Side-chain changes in a minibinder designed against 5-hydroxyisourate hydrolase

Target, 5-hydroxyisourate hydrolase: MTQGYLTTHVLDTASGQPAGGMAISLYRLEGENRTKLAQVSTNTDGRTDTPILPKGECVPGTYELVFETGAYLDRIGVPAEEPRFLDHIPIRFGISDKEAHYHVPLLLSPFGFSTYRGS

Starting binder, 92 residues: SVHFDAEFEPKSKEQALEIMQGILRILDEIAEEMGMKPKLLKRLKRLVQFFIDEDSTDINVLIQIILDALENEPDIAQEFKRRAKELLEAAQ

The predicted pose of the binder on its target:
Amino acid sequence: MTQGYLTTHVLDTASGQPAGGMAISLYRLEGENRTKLAQVSTNTDGRTDTPILPKGECVPGTYELVFETGAYLDRIGVPAEEPRFLDHIPIRFGISDKEAHYHVPLLLSPFGFSTYRGS
Amino acid sequence: SVHFDAEFEPKSKEQALEIMQGILRILDEIAEEMGMKPKLLKRLKRLVQFFIDEDSTDINVLIQIILDALENEPDIAQEFKRRAKELLEAAQ
Repeated sequence: MTQGYLTTHVLDTASGQPAGGMAISLYRLEGENRTKLAQVSTNTDGRTDTPILPKGECVPGTYELVFETGAYLDRIGVPAEEPRFLDHIPIRFGISDKEAHYHVPLLLSPFGFSTYRGS
Repeated sequence: SVHFDAEFEPKSKEQALEIMQGILRILDEIAEEMGMKPKLLKRLKRLVQFFIDEDSTDINVLIQIILDALENEPDIAQEFKRRAKELLEAAQ
């Protein structure tokens, strides 16, 4: 029985290093309900130690990752503007295949960010 | 910005790595031949290294992200696109 799971990886493109210690929350959206499923922090490799959504928990539906980029930038000493241009980065995406691996990395830059479904 | 519309699927993770190493060489060559701000070159090579560290096969995604990062350098973006296409064609 194949079981899907969800992973992420964060790169700080300004420093060229993985973004370690970044808090990430995962939500599931159902109609007007937004249910928090997990909150983790990235390790020194910019990954999570275990999948954010463990094997067997990929119920098809709408999900949202929220990266706490402002807190990360504060911790590493990047001066804050008021409000920060990128304080939180939400990425809303769909899971349609309960057996697939979903990888949703974040490339954080001073000017913006990129995401995509990784392979 | 410059759009990359070629579709390429690597035959293996080893081929994907070879292509990404080729992209690193293309960036160095363009920087030497056309001039590129050192911080920009370093940033682009970090993007490639991130995909290498992921053991990624997402070559088309990587190329488009590089082109997007070159939005303010249209001559460089166009030359990168041209050489990237040649690299992918040689790999097929």

The site on the target comprised strand residues H9, V10, L11, G16, H103 and L107, and loop residues T13, A14, S15, R47, P105, Y116, R117 and S119. All structures and all changes in binding were computed, and none was measured. Each variant was made from, and compared with, the best design so far, called the working design. The starting binder, a helical protein, had no reliably predicted position on the target.

1. R46->Y and F50->S changed helix 2 of the starting binder, for which no contacts could be assigned. Predicted binding went down, and both changes were discarded. The variant also lacked a dependable pose, so contacts could not explain the result.

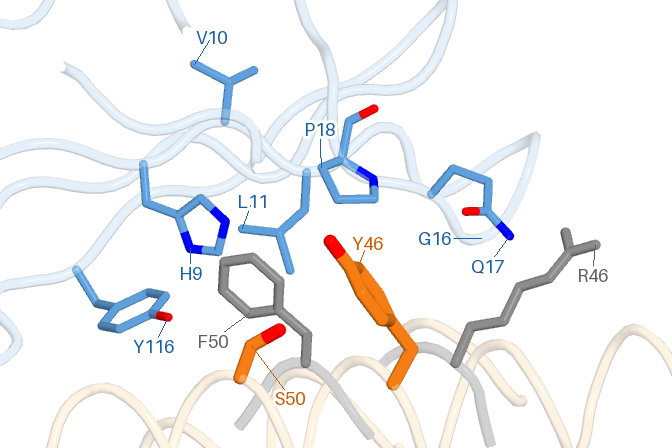
R46->Y and F50->S with target H9, V10, L11, G16 and Y116; in close-ups, old side chains are gray, new ones orange and target residues blue. Dashes in these pictures mark polar contacts in a single prediction; the text follows the consensus of the predictions, so the two can differ.

2. E54->D shortened an acidic side chain in helix 2 whose contacts were likewise unknown. The binder was expected to bind more tightly, and this variant became the working design. A defined pose emerged, with D54 hydrogen-bonded to target H9 and H103, resting against H9, and forming a salt bridge with target R47. Since the charge was unchanged, the shorter side chain probably placed the carboxylate better among these polar partners.

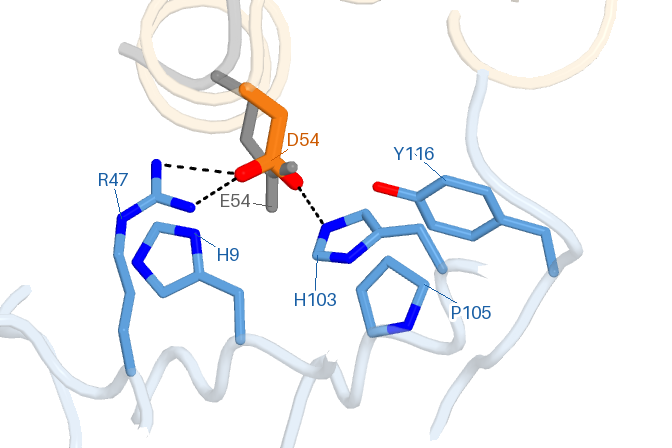
E54->D with target H9, R47, H103, P105 and Y116.

3. F50->V and F51->S removed neighboring aromatic rings from helix 2. F50 had lain against target H9, V10, L11, P105 and L107, and F51 against Y116. Modelled binding moved sharply downward, and the working design was retained. The variant could no longer be placed reliably. Loss of buried nonpolar surface was the likely cause, although the share of each change was unresolved.

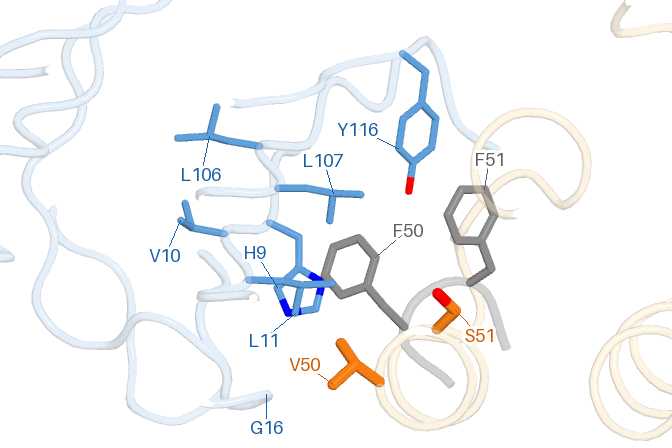
F50->V and F51->S with target H9, V10, L11, L107 and Y116.

4. L47->I altered a helix 2 residue that had contacted target L107. D58->E lengthened a loop residue that had touched target G118 and hydrogen-bonded to S119. The calculations indicated that the pair strongly favored complex formation, and both were carried forward. I47 now met target L11, and E58 lay against Y116. Binder K13, R43 and S56 gained hydrogen bonds to target S119, the T13 backbone and Y116, respectively, while binder F50 left P105 and T57 lost its bonds to S119. These scattered shifts suggested that the interface had settled into a better fit, for which neither change could be credited alone.

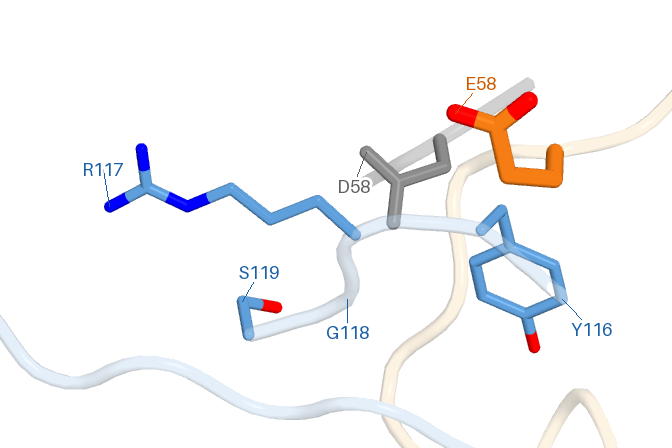
D58->E with target Y116, R117, G118 and S119.

5. R43->N replaced a helix 2 arginine that had hydrogen-bonded to the backbone of target T13 and A14 and rested on A14. Predicted binding was greatly diminished, and the change was dropped. N43 only grazed T13 and G16. Binder I47 lost its contact with L11, and K13 and S56 lost their hydrogen bonds, although F50 and I65 picked up target P105 and S114, respectively. Asparagine was probably too short to reproduce the hold of arginine on this loop.

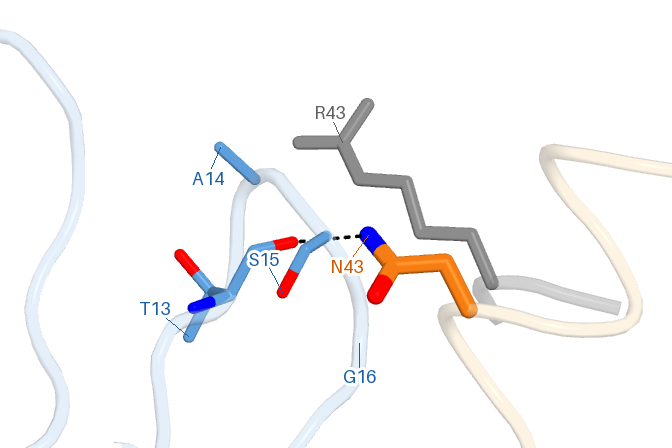
R43->N with target T13, A14, S15 and G16.

6. R46->G removed a helix 2 side chain that had lain against target G16, and I65->T altered a helix 3 residue that had contacted T13 and L107. The pair appeared to improve modelled binding and entered the working design. Both new residues made only marginal contact with the same partners, and the hydrogen bonds from binder K13 and S56 were lost. The contacts did not explain the gain, and the two changes were not tested separately.

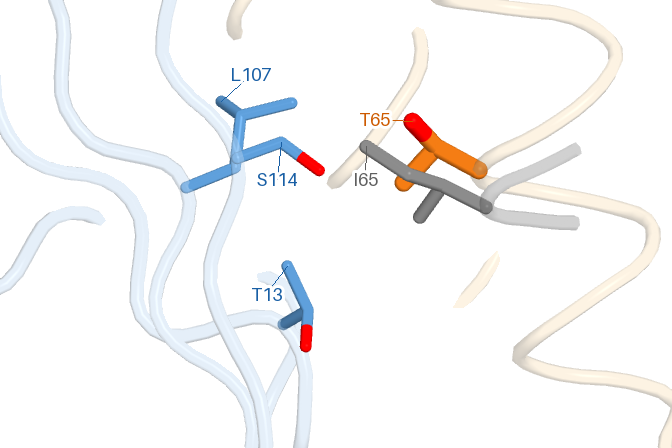
I65->T with target T13, L107 and S114.

7. R43->Y and D54->H replaced two charged residues in helix 2. R43 had engaged the target loop from T13 to S15, and D54 had bonded to target H9, H103 and R47. Predicted binding fell far below that of the working design, and neither change was kept. No dependable pose remained. The loss of the arginine's hydrogen bonds and of the aspartate's salt bridge could each have contributed.

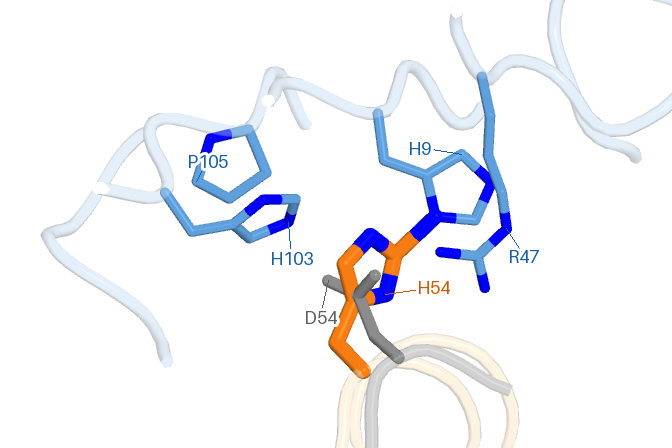
D54->H with target H9, R47, H103 and P105.

8. V61->L and D68->E were made in helix 3, where V61 had touched target Y116 and D68 had no persistent partner. The variant was expected to bind about as tightly as the working design and was not adopted. L61 reached target L107 and S114 as well as Y116, and binder K13, D54 and T65 gained contacts elsewhere. The added contacts thus brought no clear predicted benefit.

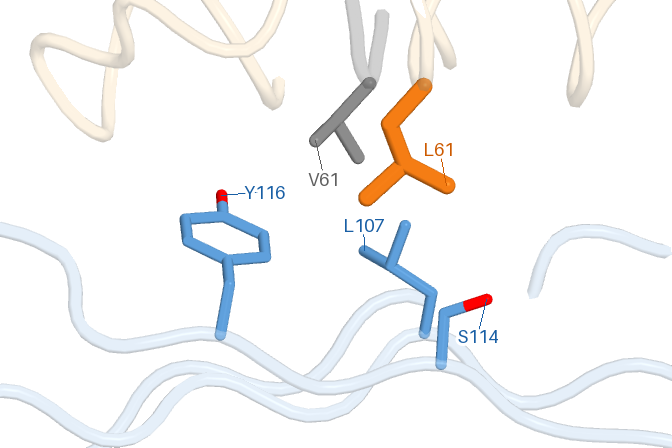
V61->L with target L107, S114 and Y116.

9. F50->T put a small, polar side chain in place of the ring that had covered target H9, V10, L11 and L107. In the model, binding moved steeply downward, and F50 was retained. T50 kept contact with L11 alone. This single change isolated the importance of position 50, where threonine was presumably too small to cover the largely nonpolar strand surface.

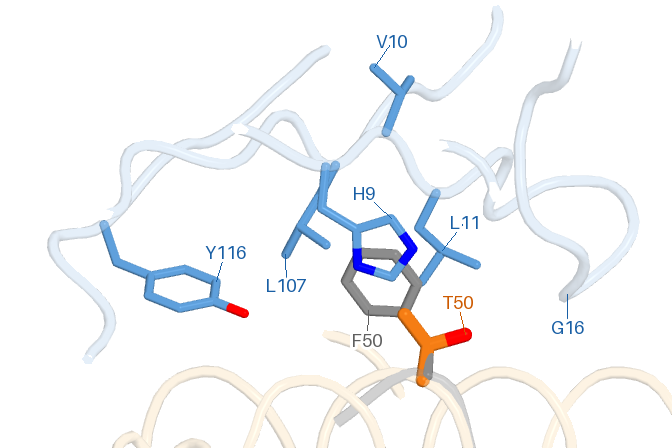
F50->T with target H9, V10, L11 and L107.

10. F51->W enlarged a ring that had sat against target L107 and Y116, while D54->H removed the carboxylate bonded to target H9, H103 and R47. The calculations indicated that the pair strongly disfavored complex formation, and it was discarded. W51 kept only L107. H54 touched target R47 and bonded to the backbone of target D45, without the salt bridge or the bonds to the histidines. Binder R43 also lost S15, and F50 lost L107. Both variants containing H54 fared much worse, consistent with a need for the carboxylate, but each carried a second change.

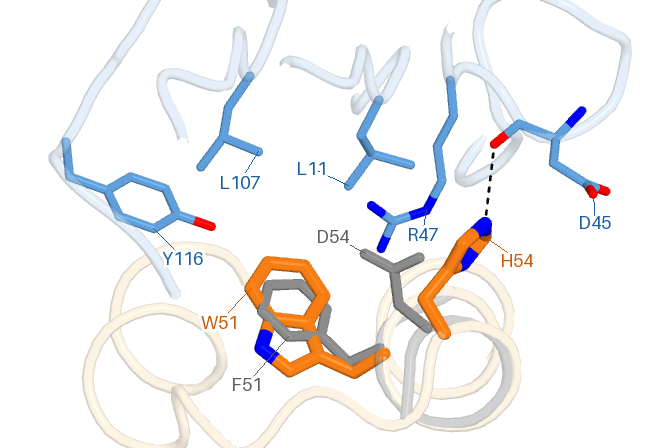
D54->H and F51->W, with the old binder laid onto the new pose, beside target L11, D45, R47, L107 and Y116.

11. D55->Y was examined at a binder loop position that had only brushed target S119. Predicted binding was essentially unaffected, and the working design stood. Y55 made the same marginal contact, which suggested that the ring found no surface to bury against.

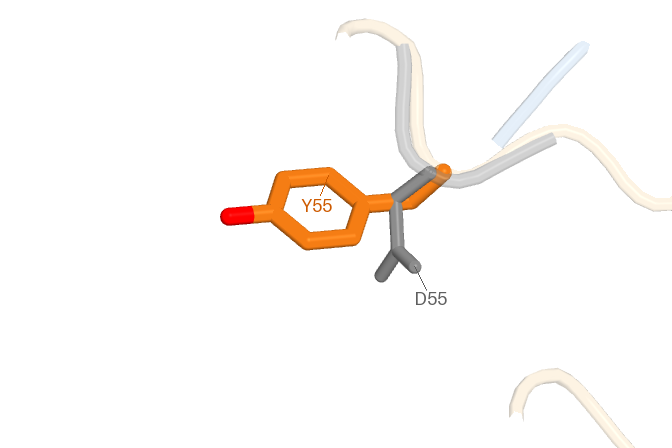
D55->Y, with no target residue near enough to be drawn.

12. R43->L and I47->H changed helix 2, where R43 had bonded to the backbone of target T13 and A14 and I47 had contacted L11. The pair appeared to impair modelled binding and was not kept. L43 touched only S15, whereas H47 contacted L11 and T13 and bonded to the T13 backbone. Binder F50 and T65 gained contacts with P105 and L107, respectively. A leucine side chain cannot donate hydrogen bonds, and H47 may have compensated in part, since the decline was milder than with R43->N.

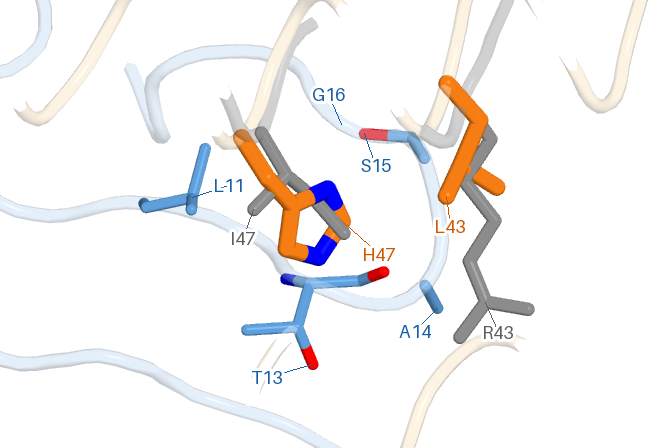
R43->L and I47->H with target L11, T13, A14, S15 and G16.

13. G22->A altered a helix 1 position with no lasting target contact, and D55->E lengthened the loop residue at the edge of target S119. Predicted binding was roughly flat, and neither change was adopted. A22 still had no steady partner. E55 formed a hydrogen bond to S119 through its own backbone, which apparently added little.

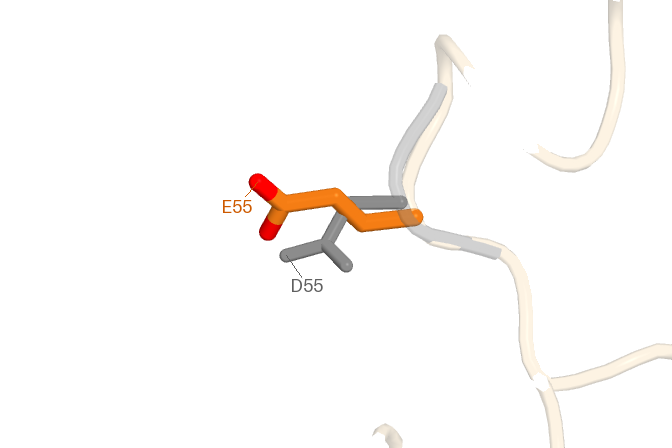
D55->E, with no target residue within drawing range.

14. S56->D changed a binder loop residue that had grazed target S119, and V61->Y enlarged the helix 3 residue lying against Y116. The binder was expected to bind less tightly, and the variant was set aside. Both new residues contacted Y116, with D56 hydrogen-bonded to it and Y61 to the backbone of target T115. Binder F50 also regained P105. These contacts did not account for the decline, although partial burial of a charge or crowding around Y116 might have.

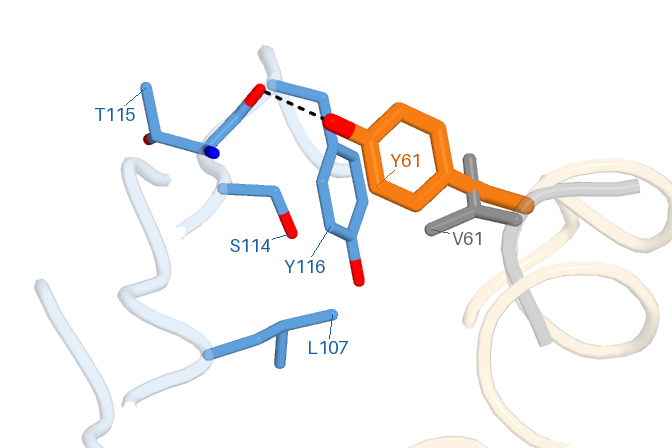
V61->Y with target L107, S114, T115 and Y116.

15. L88->V shortened a helix 4 residue that had made no sustained contact with the target. Computed binding moved neither clearly up nor down, and L88 was retained. V88 also lay outside the interface, which probably explained the tolerance.

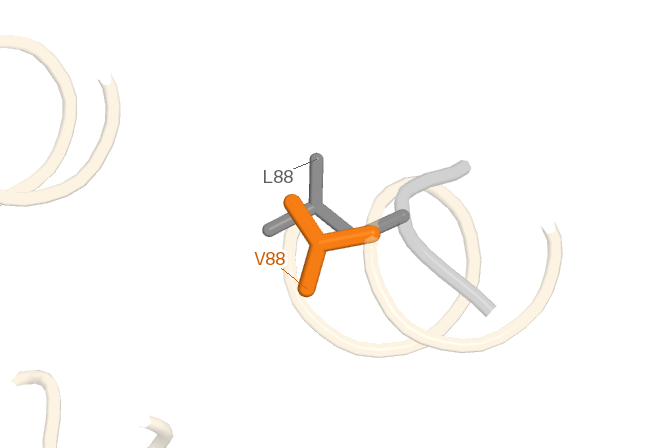
L88->V, with no target residue close enough to show.

16. L24->E introduced a charge at a helix 1 position without a steady target partner, and D55->E again altered the residue that had brushed target S119. The calculations indicated that the pair was about neutral toward complex formation, and it was not carried forward. E24 made no lasting contact, and the E55 backbone bonded to S119 as in variant 13. Neither position seemed to contribute much to the interface, though any effect of E24 on folding stability remained open.

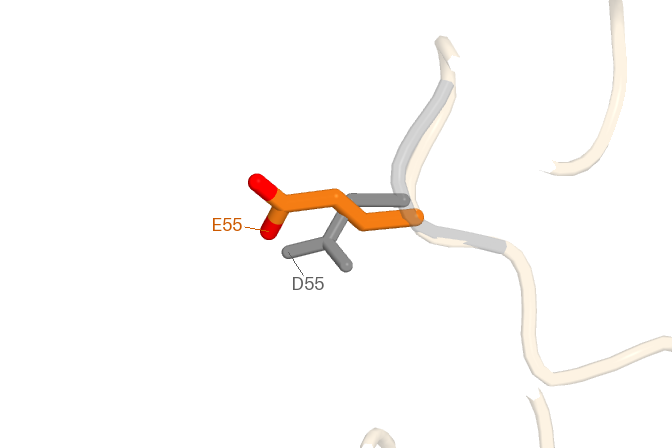
D55->E, drawn without target residues because none was close enough.

17. F50->D placed a carboxylate where the ring had rested on target H9, V10, L11 and L107. Predicted binding was severely diminished, and the change was rejected. D50 touched H9 and L11 and hydrogen-bonded to H9, while binder D54 lost its own bond to H9 and came to rest against target R47. As with threonine, reduced nonpolar coverage was the likely cause, perhaps compounded by competition between the two aspartates for H9.

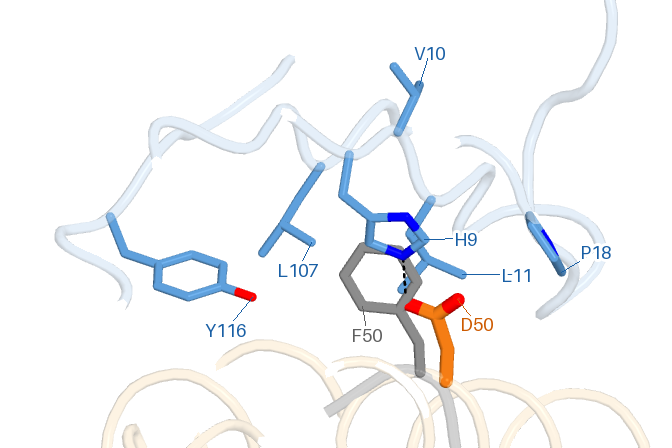
F50->D with target H9, V10, L11, P18, L107 and Y116.

18. R43->N shortened the residue that had engaged target T13, A14 and S15, and G46->H added a side chain where the binder had scarcely reached G16. The pair appeared to impair modelled binding greatly, and the working design was unchanged. N43 bonded to the A14 backbone and touched S15 but lacked the bond to T13. H46 lay against G16 and hydrogen-bonded to its backbone and to target Q17. Given variant 5, the loss of arginine was probably enough to explain the result.

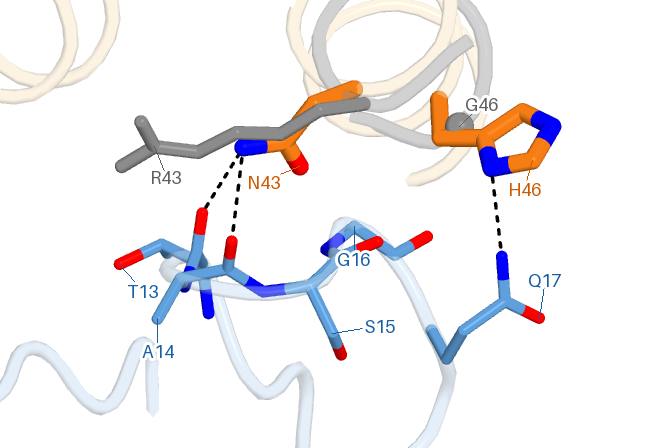
R43->N and G46->H with target T13, A14, S15, G16 and Q17.

The best design overall was variant 6, which carried R46->G, L47->I, E54->D, D58->E and I65->T. It ranked far above the starting binder in predicted binding, and its interface was modelled with confidence.

Final sequence: SVHFDAEFEPKSKEQALEIMQGILRILDEIAEEMGMKPKLLKRLKGIVQFFIDDDSTEINVLIQTILDALENEPDIAQEFKRRAKELLEAAQ

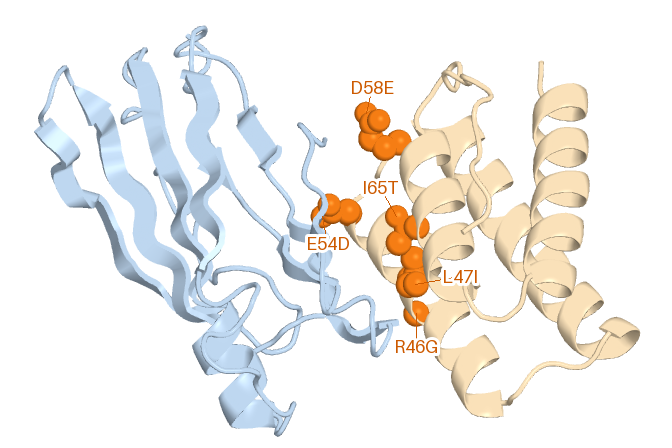
The final complex, with the target in pale blue, the binder in pale orange and side chains that differ from the start as orange spheres.

The predictions favored an interface carried mainly by binder helix 2, with a nonpolar center between two polar anchors. At the center, F50 covered target H9, V10, L11 and L107, flanked by I47 on L11 and F51 on L107 and Y116. The evidence was firmest for F50, because positions 47 and 51 were changed only in pairs. At one end, position 43 favored arginine, a long hydrogen-bond donor able to reach the backbone of target T13 and A14. At the other, position 54 favored the short carboxylate of aspartate, which engaged target H9, H103 and R47. The backbone of binder D53 also bonded to that arginine.

Outside this helix, binder E58 and V61 lay against target Y116. Leucine was tolerated at position 61, and the small residues G46 and T65 were favored as a pair for reasons the contacts left unclear. Variants changed at binder positions 22, 24, 55, 68 and 88 differed little from the working design. The predictions argued against small polar or charged residues at 50, against replacing R43 or D54, and against combining D56 with Y61. Extra contacts at the rim were not in themselves a sign of tighter predicted binding.